Mutations in an antibody Fv modelled against a bacterial DUF1330 domain-containing protein

The Fv covered a largely helical surface of the target, a bacterial DUF1330 domain-containing protein, and reached onto neighbouring strands. This surface mixed nonpolar side chains with polar and charged ones.

Target sequence: MEGTWDCRHRNRKPEDAVAGIFIAFVNVTDPEKYKNYMALTPAAVAAYDGEWLVRGGATETMEGPEETRRVVAIRFPSVERAREFWTSQEYQTAKIERAGAAEMHAILAEGV

Starting Fv: VH: QITLKESGPTLVKPTQTLTLTCTVSGFPKANYGVHWIRQPPGKALEWLGVILTSGTTYYNAAFMSRLTITKDNSKNQVVLTMNNMDPVDTATYYCARDDDDDIIIAYWGQGTLVTVSS VL: DIQMTQSPSSLSASVGDRVTITCKASQDIFFFLAWYQQKPGKAPKLLIYDASKRFTGVPDRFSGSGYGTDFTFTISSLQPEDIATYFCQQSLKFPYTFGQGTKLEIK

All structures were modelled, and all effects on binding were estimated without experimental testing. Binder residues are labelled VH or VL and numbered sequentially along each chain; residues without a chain label belong to the target. Each step was made from, and compared with, the best design up to that point, called the working design.

Step 1. VH p.Tyr32Ile, in CDR-H1, raised predicted affinity and was carried forward. The tyrosine had grazed Lys35, whereas the isoleucine grazed Glu32, and VH Asp100 came near the like charge of Glu32. These contacts did not explain the gain.

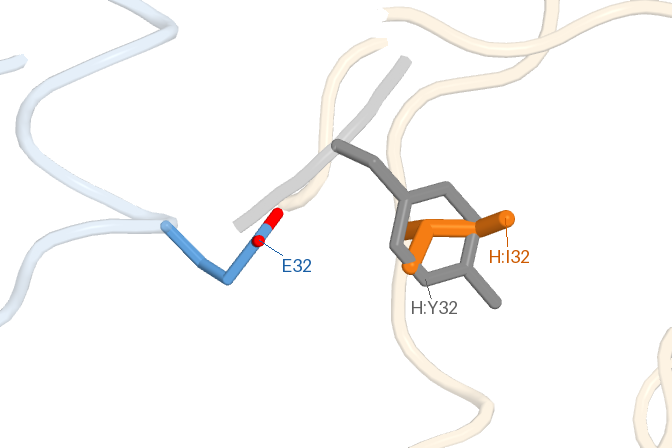
VH p.Tyr32Ile beside target Glu32 (blue), with the old binder laid onto the new pose, the old side chain gray and the new one orange. Dashes in these pictures mark polar contacts in a single prediction; the discussion ignores those that don't recur across predictions.

Step 2. VH p.Ile32Tyr, VH p.Val34Met, VH p.Ile103Pro and VL p.Phe30Ser were combined, and predicted affinity rose. In CDR-H3, the proline kept the isoleucine's packing against Met38 and Ala39, though not Lys35, and may have stiffened the loop. The serine in CDR-L1 gave up packing on Ala46 and Glu51 and only brushed Trp52. The restored tyrosine lightly touched Glu32 and Lys35, while VH position 34 made no lasting contact with either side chain. All four mutations were retained, but none could be credited individually.

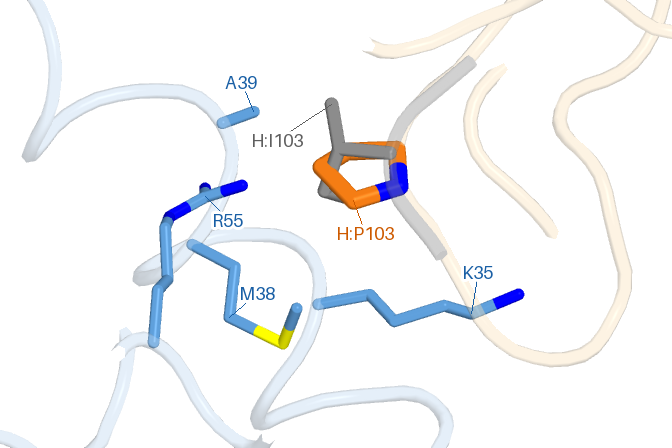
VH p.Ile103Pro with target Lys35, Met38, Ala39 and Arg55.

Step 3. With VH p.Asn31Lys in CDR-H1, predicted affinity stayed about level. The asparagine had scarcely reached Glu32, whereas the lysine packed against it and formed a salt bridge. VH Asp98 also paired with Lys35, but VH Thr53 lost a backbone hydrogen bond to Asn36, possibly offsetting the new charge pairs. The asparagine was kept.

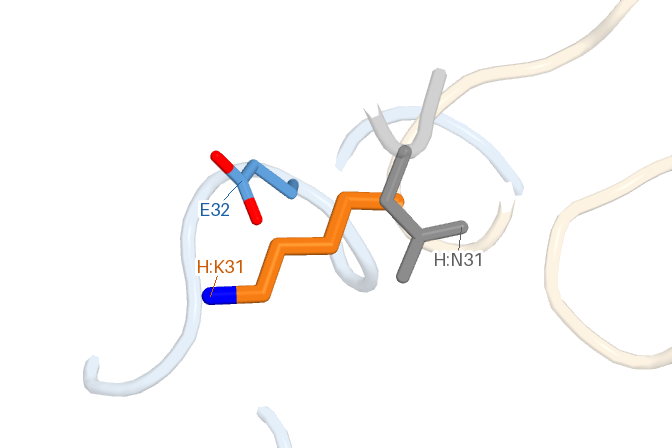
VH p.Asn31Lys with target Glu32.

Step 4. VL p.Phe32Trp, in CDR-L1, lowered predicted affinity and was dropped. Both rings rested against Pro42, Trp52 and Arg55. With tryptophan, Arg55 gained salt bridges to VH Asp102 and VL Asp50 but also lay near the positive VL Lys53. That repulsion, or a poorer fit of the larger ring, may have outweighed the bridges.

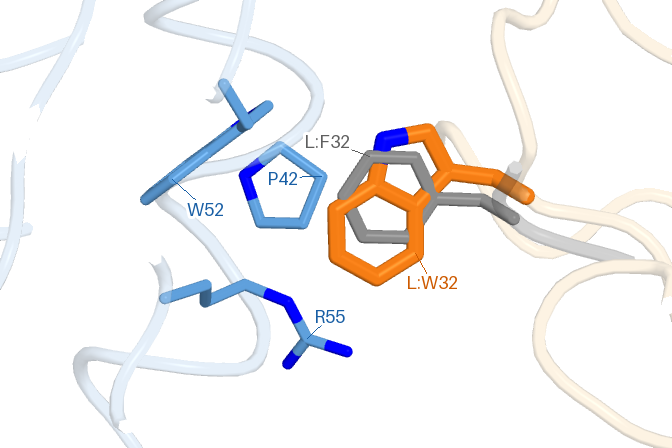
VL p.Phe32Trp with target Pro42, Trp52 and Arg55.

Step 5. After VH p.Tyr58Asp in CDR-H2, predicted affinity fell. The tyrosine had covered Leu40, whereas the short, charged aspartate had no persistent contact with the target. Loss of this nonpolar packing was the likely cause, and the tyrosine stayed.

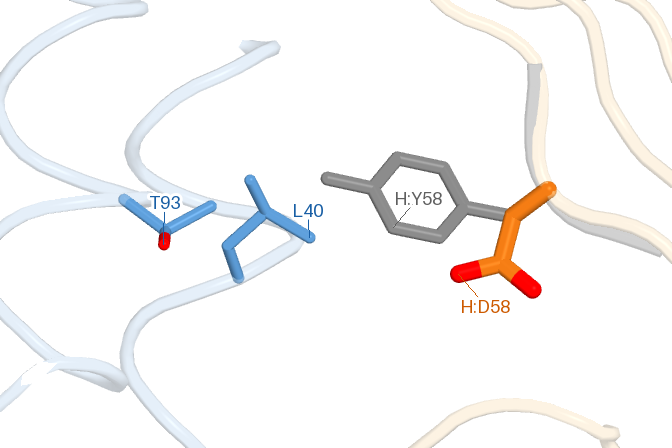
VH p.Tyr58Asp with target Leu40 and Thr93.

Step 6. VH p.Gly33Ile, in CDR-H1, brought a rise in predicted affinity and entered the working design. Glycine had made no stable contact, while isoleucine lay against Lys35, whose long hydrocarbon stem suits a nonpolar partner. Elsewhere, VH Asp98 gained a salt bridge to Lys35, VH Leu52 packed against Glu97, and VL Phe94 met Leu40. The added side chain probably filled a gap and may have helped seat neighbouring loops.

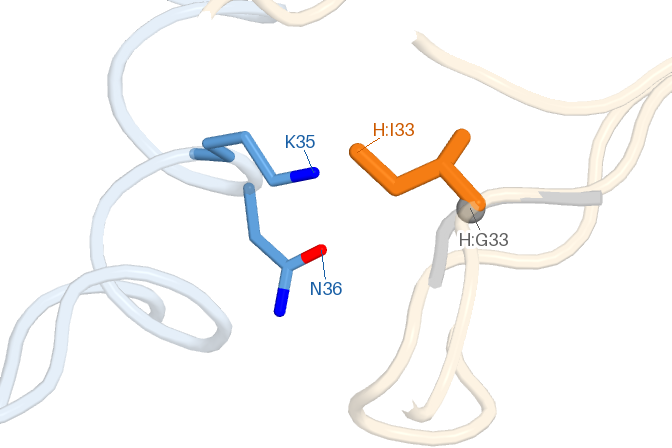
VH p.Gly33Ile with target Lys35 and Asn36.

Step 7. VH p.Thr56Ser, in CDR-H2, left predicted affinity essentially unchanged. Both hydroxyl-bearing residues hydrogen-bonded to Glu97, suggesting that the threonine's methyl group mattered little. Threonine remained in the working design.

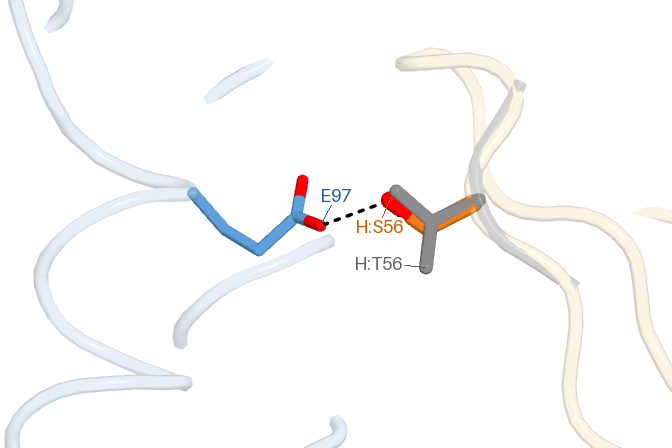
VH p.Thr56Ser with target Glu97.

Step 8. Together, VH p.Asn31Asp, VH p.Tyr58Phe, VH p.Asp102Ser and VL p.Leu92Val hardly moved predicted affinity, and none was retained. Phenylalanine preserved the tyrosine's packing on Leu40, which VH Leu52 now also reached. In CDR-L3, valine kept the leucine's contact with Pro42 and its main-chain hydrogen bond with Ala43, but lost Ala46. VH positions 31 and 102 remained marginal, near Glu32 and Lys35 respectively. The result was consistent with the ring mattering more than the hydroxyl at VH position 58, although opposing effects could have cancelled.

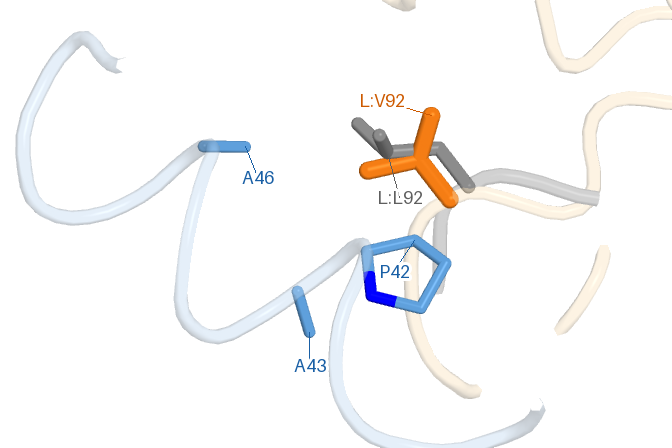
VL p.Leu92Val with target Pro42, Ala43 and Ala46.

Step 9. When VH p.Asp98Tyr was introduced in CDR-H3, predicted affinity held roughly steady. The salt bridge to Lys35 gave way to packing against Ala39. VH Ile33 added a backbone hydrogen bond to Glu32, and VH Thr53 packed against Glu32 and Asn36, so the new contacts may have compensated for the lost charge pair. The aspartate was kept.

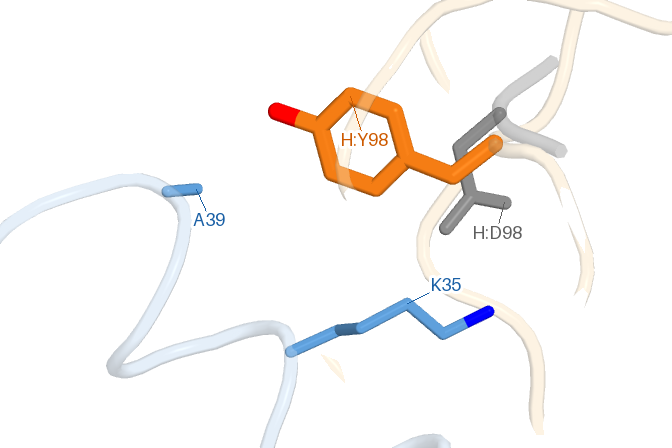
VH p.Asp98Tyr with target Lys35 and Ala39.

Step 10. VH p.Asp101Tyr, also in CDR-H3, had no clear effect on predicted affinity and was set aside. Both side chains merely skimmed Lys35 and Met38, so the ring apparently found no additional surface to cover.

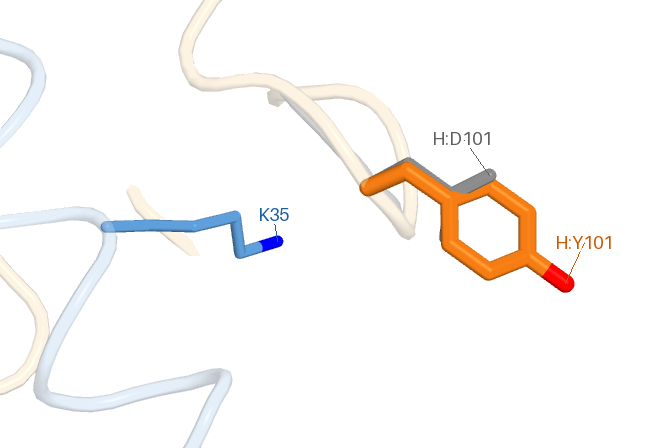
VH p.Asp101Tyr with target Lys35.

Step 11. VH p.Ile33Gln, VH p.Leu52Asn, VH p.Pro103Ile and VL p.Leu92Tyr were combined, and predicted affinity fell sharply. The glutamine still lay against Lys35 and added hydrogen bonds to its backbone and to Asn36. The asparagine exchanged packing on Glu97 for a hydrogen bond, and VH Ser54 gained one to Asn36. Isoleucine covered Lys35, Met38 and Ala39 as proline had, while the tyrosine kept Ala43 and Ala46 but lost Pro42. The new hydrogen bonds may not have repaid the cost of burying polar groups and losing packing, but no single mutation could be blamed. All four were discarded.

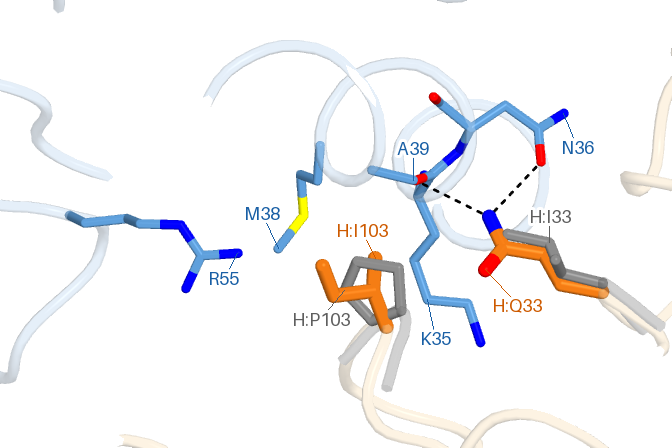
VH p.Pro103Ile and VH p.Ile33Gln with target Lys35, Asn36, Met38, Ala39 and Arg55.

Step 12. VH p.Leu52Asn alone, in CDR-H2, gave about the same predicted affinity as the working design and was not adopted. Packing on Asn36 persisted, and a hydrogen bond replaced packing on Glu97. VH Ser54 switched its hydrogen bond from Glu97 to Lys33, and VH Thr53 engaged Glu32. The fall in step 11 therefore probably arose from the other mutations or from the combination.

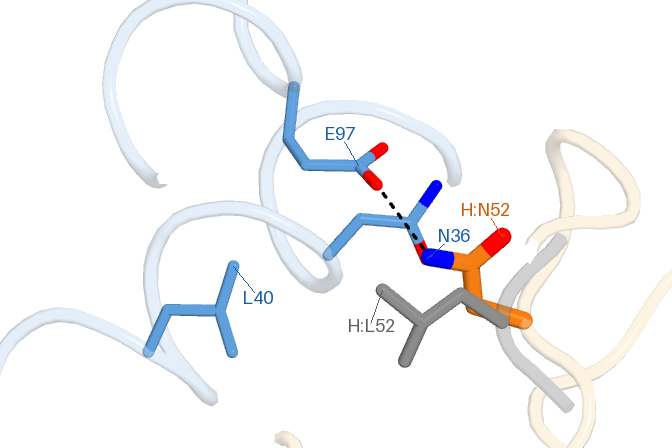
VH p.Leu52Asn with target Asn36, Leu40 and Glu97.

Step 13. Following VL p.Asp50Gln in CDR-L2, predicted affinity was little changed. The aspartate had no consistent target contact, and the glutamine only just reached Arg55, suggesting a peripheral position. The aspartate stayed.

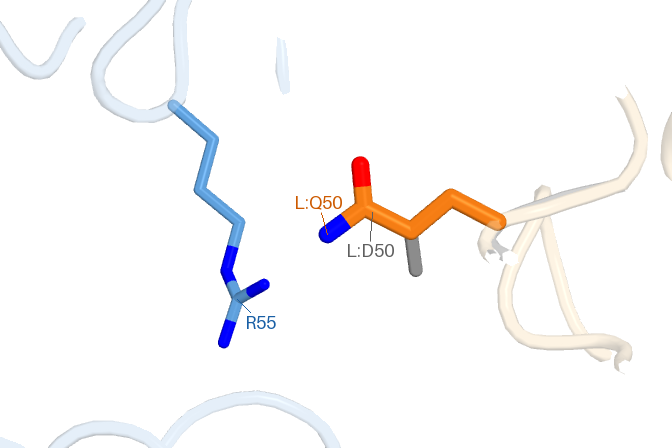
VL p.Asp50Gln with target Arg55.

Step 14. VH p.Asp99Ser, in CDR-H3, neither raised nor lowered predicted affinity appreciably and was not kept. Both residues hydrogen-bonded to Lys35 through their own backbone, which probably explained why the side chain could be exchanged.

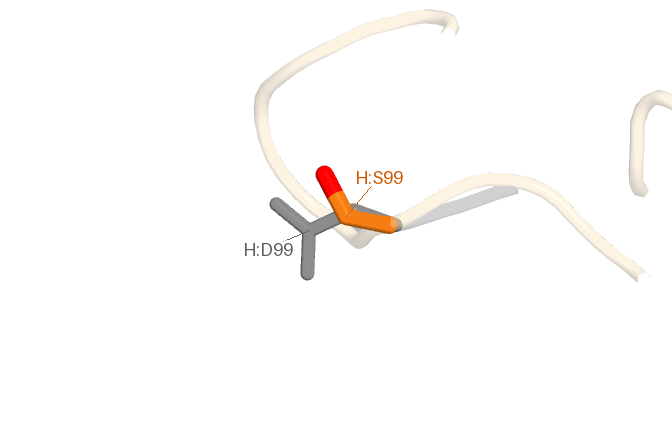
VH p.Asp99Ser, with no target residue close enough to be drawn.

Step 15. With VL p.Phe31Gln in CDR-L1, predicted affinity remained comparable. Aromatic packing on Trp52 dwindled to glancing contacts with Trp52 and Arg55, while VL Asp50 gained a salt bridge to Arg55 that may have made up the difference. The phenylalanine was retained.

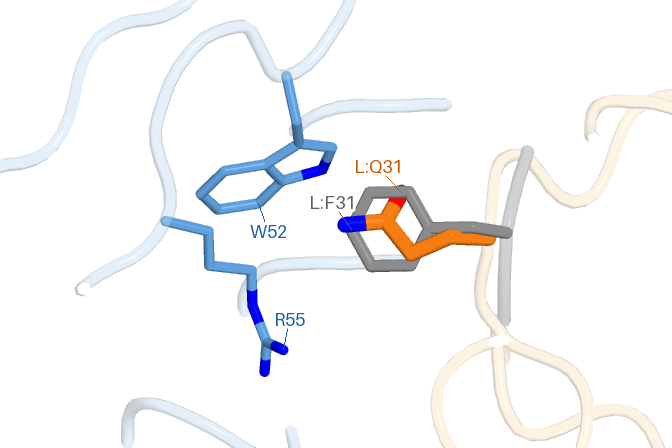
VL p.Phe31Gln with target Trp52 and Arg55.

Step 16. VH p.Asn31Asp, made alone in CDR-H1, left predicted affinity much as before and was not taken forward. Where asparagine had only brushed Glu32, aspartate packed against it and formed a backbone hydrogen bond, but brought two negative charges together. Because lysine had also been tolerated, charge at this position appeared to matter little.

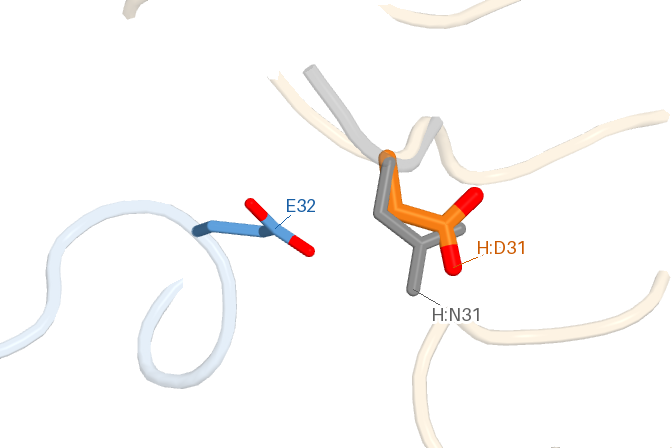
VH p.Asn31Asp with target Glu32.

The best design overall was the one from step 6, whose predicted affinity was far above that of the starting Fv and whose interface was modelled with confidence. It carried VH p.Gly33Ile, VH p.Val34Met, VH p.Ile103Pro and VL p.Phe30Ser, with VH Tyr32 restored.

Final Fv: VH: QITLKESGPTLVKPTQTLTLTCTVSGFPKANYIMHWIRQPPGKALEWLGVILTSGTTYYNAAFMSRLTITKDNSKNQVVLTMNNMDPVDTATYYCARDDDDDPIIAYWGQGTLVTVSS VL: DIQMTQSPSSLSASVGDRVTITCKASQDISFFLAWYQQKPGKAPKLLIYDASKRFTGVPDRFSGSGYGTDFTFTISSLQPEDIATYFCQQSLKFPYTFGQGTKLEIK

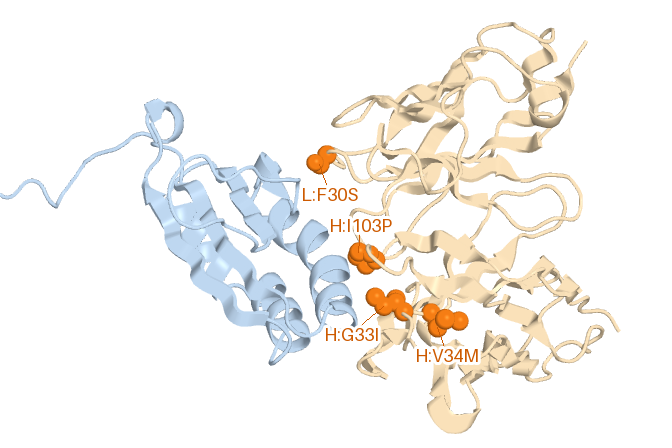
The whole final complex, with the target pale blue, the binder pale orange and side chains that differ from the start as orange spheres.

The predictions favoured a binder that enclosed target Lys35 and covered the nonpolar surface beside it. VH Ile33 supplied hydrophobic packing on the lysine, the backbone of VH positions 99 and 100 supplied hydrogen bonds, and VH Asp98 added a replaceable salt bridge. VH Pro103 covered Lys35, Met38 and Ala39, although its own contribution was never isolated. An aromatic ring was favoured at VH position 58, over Leu40, and phenylalanine at VL position 32, against Pro42, Trp52 and Arg55. VL Leu92, VL Lys93 and VL Phe94 extended the cover from Leu40 to Ala46, while small hydroxyl residues in CDR-H2 hydrogen-bonded to Asn36 and Glu97.

The predictions disfavoured glycine at VH position 33, aspartate at VH position 58, tryptophan at VL position 32 and, most strongly, the combination in step 11. The single substitutions tried at VH positions 31, 52, 56, 98, 99 and 101 and VL positions 31 and 50 were tolerated without clear benefit. Extra salt bridges or hydrogen bonds were not in themselves enough to raise predicted affinity.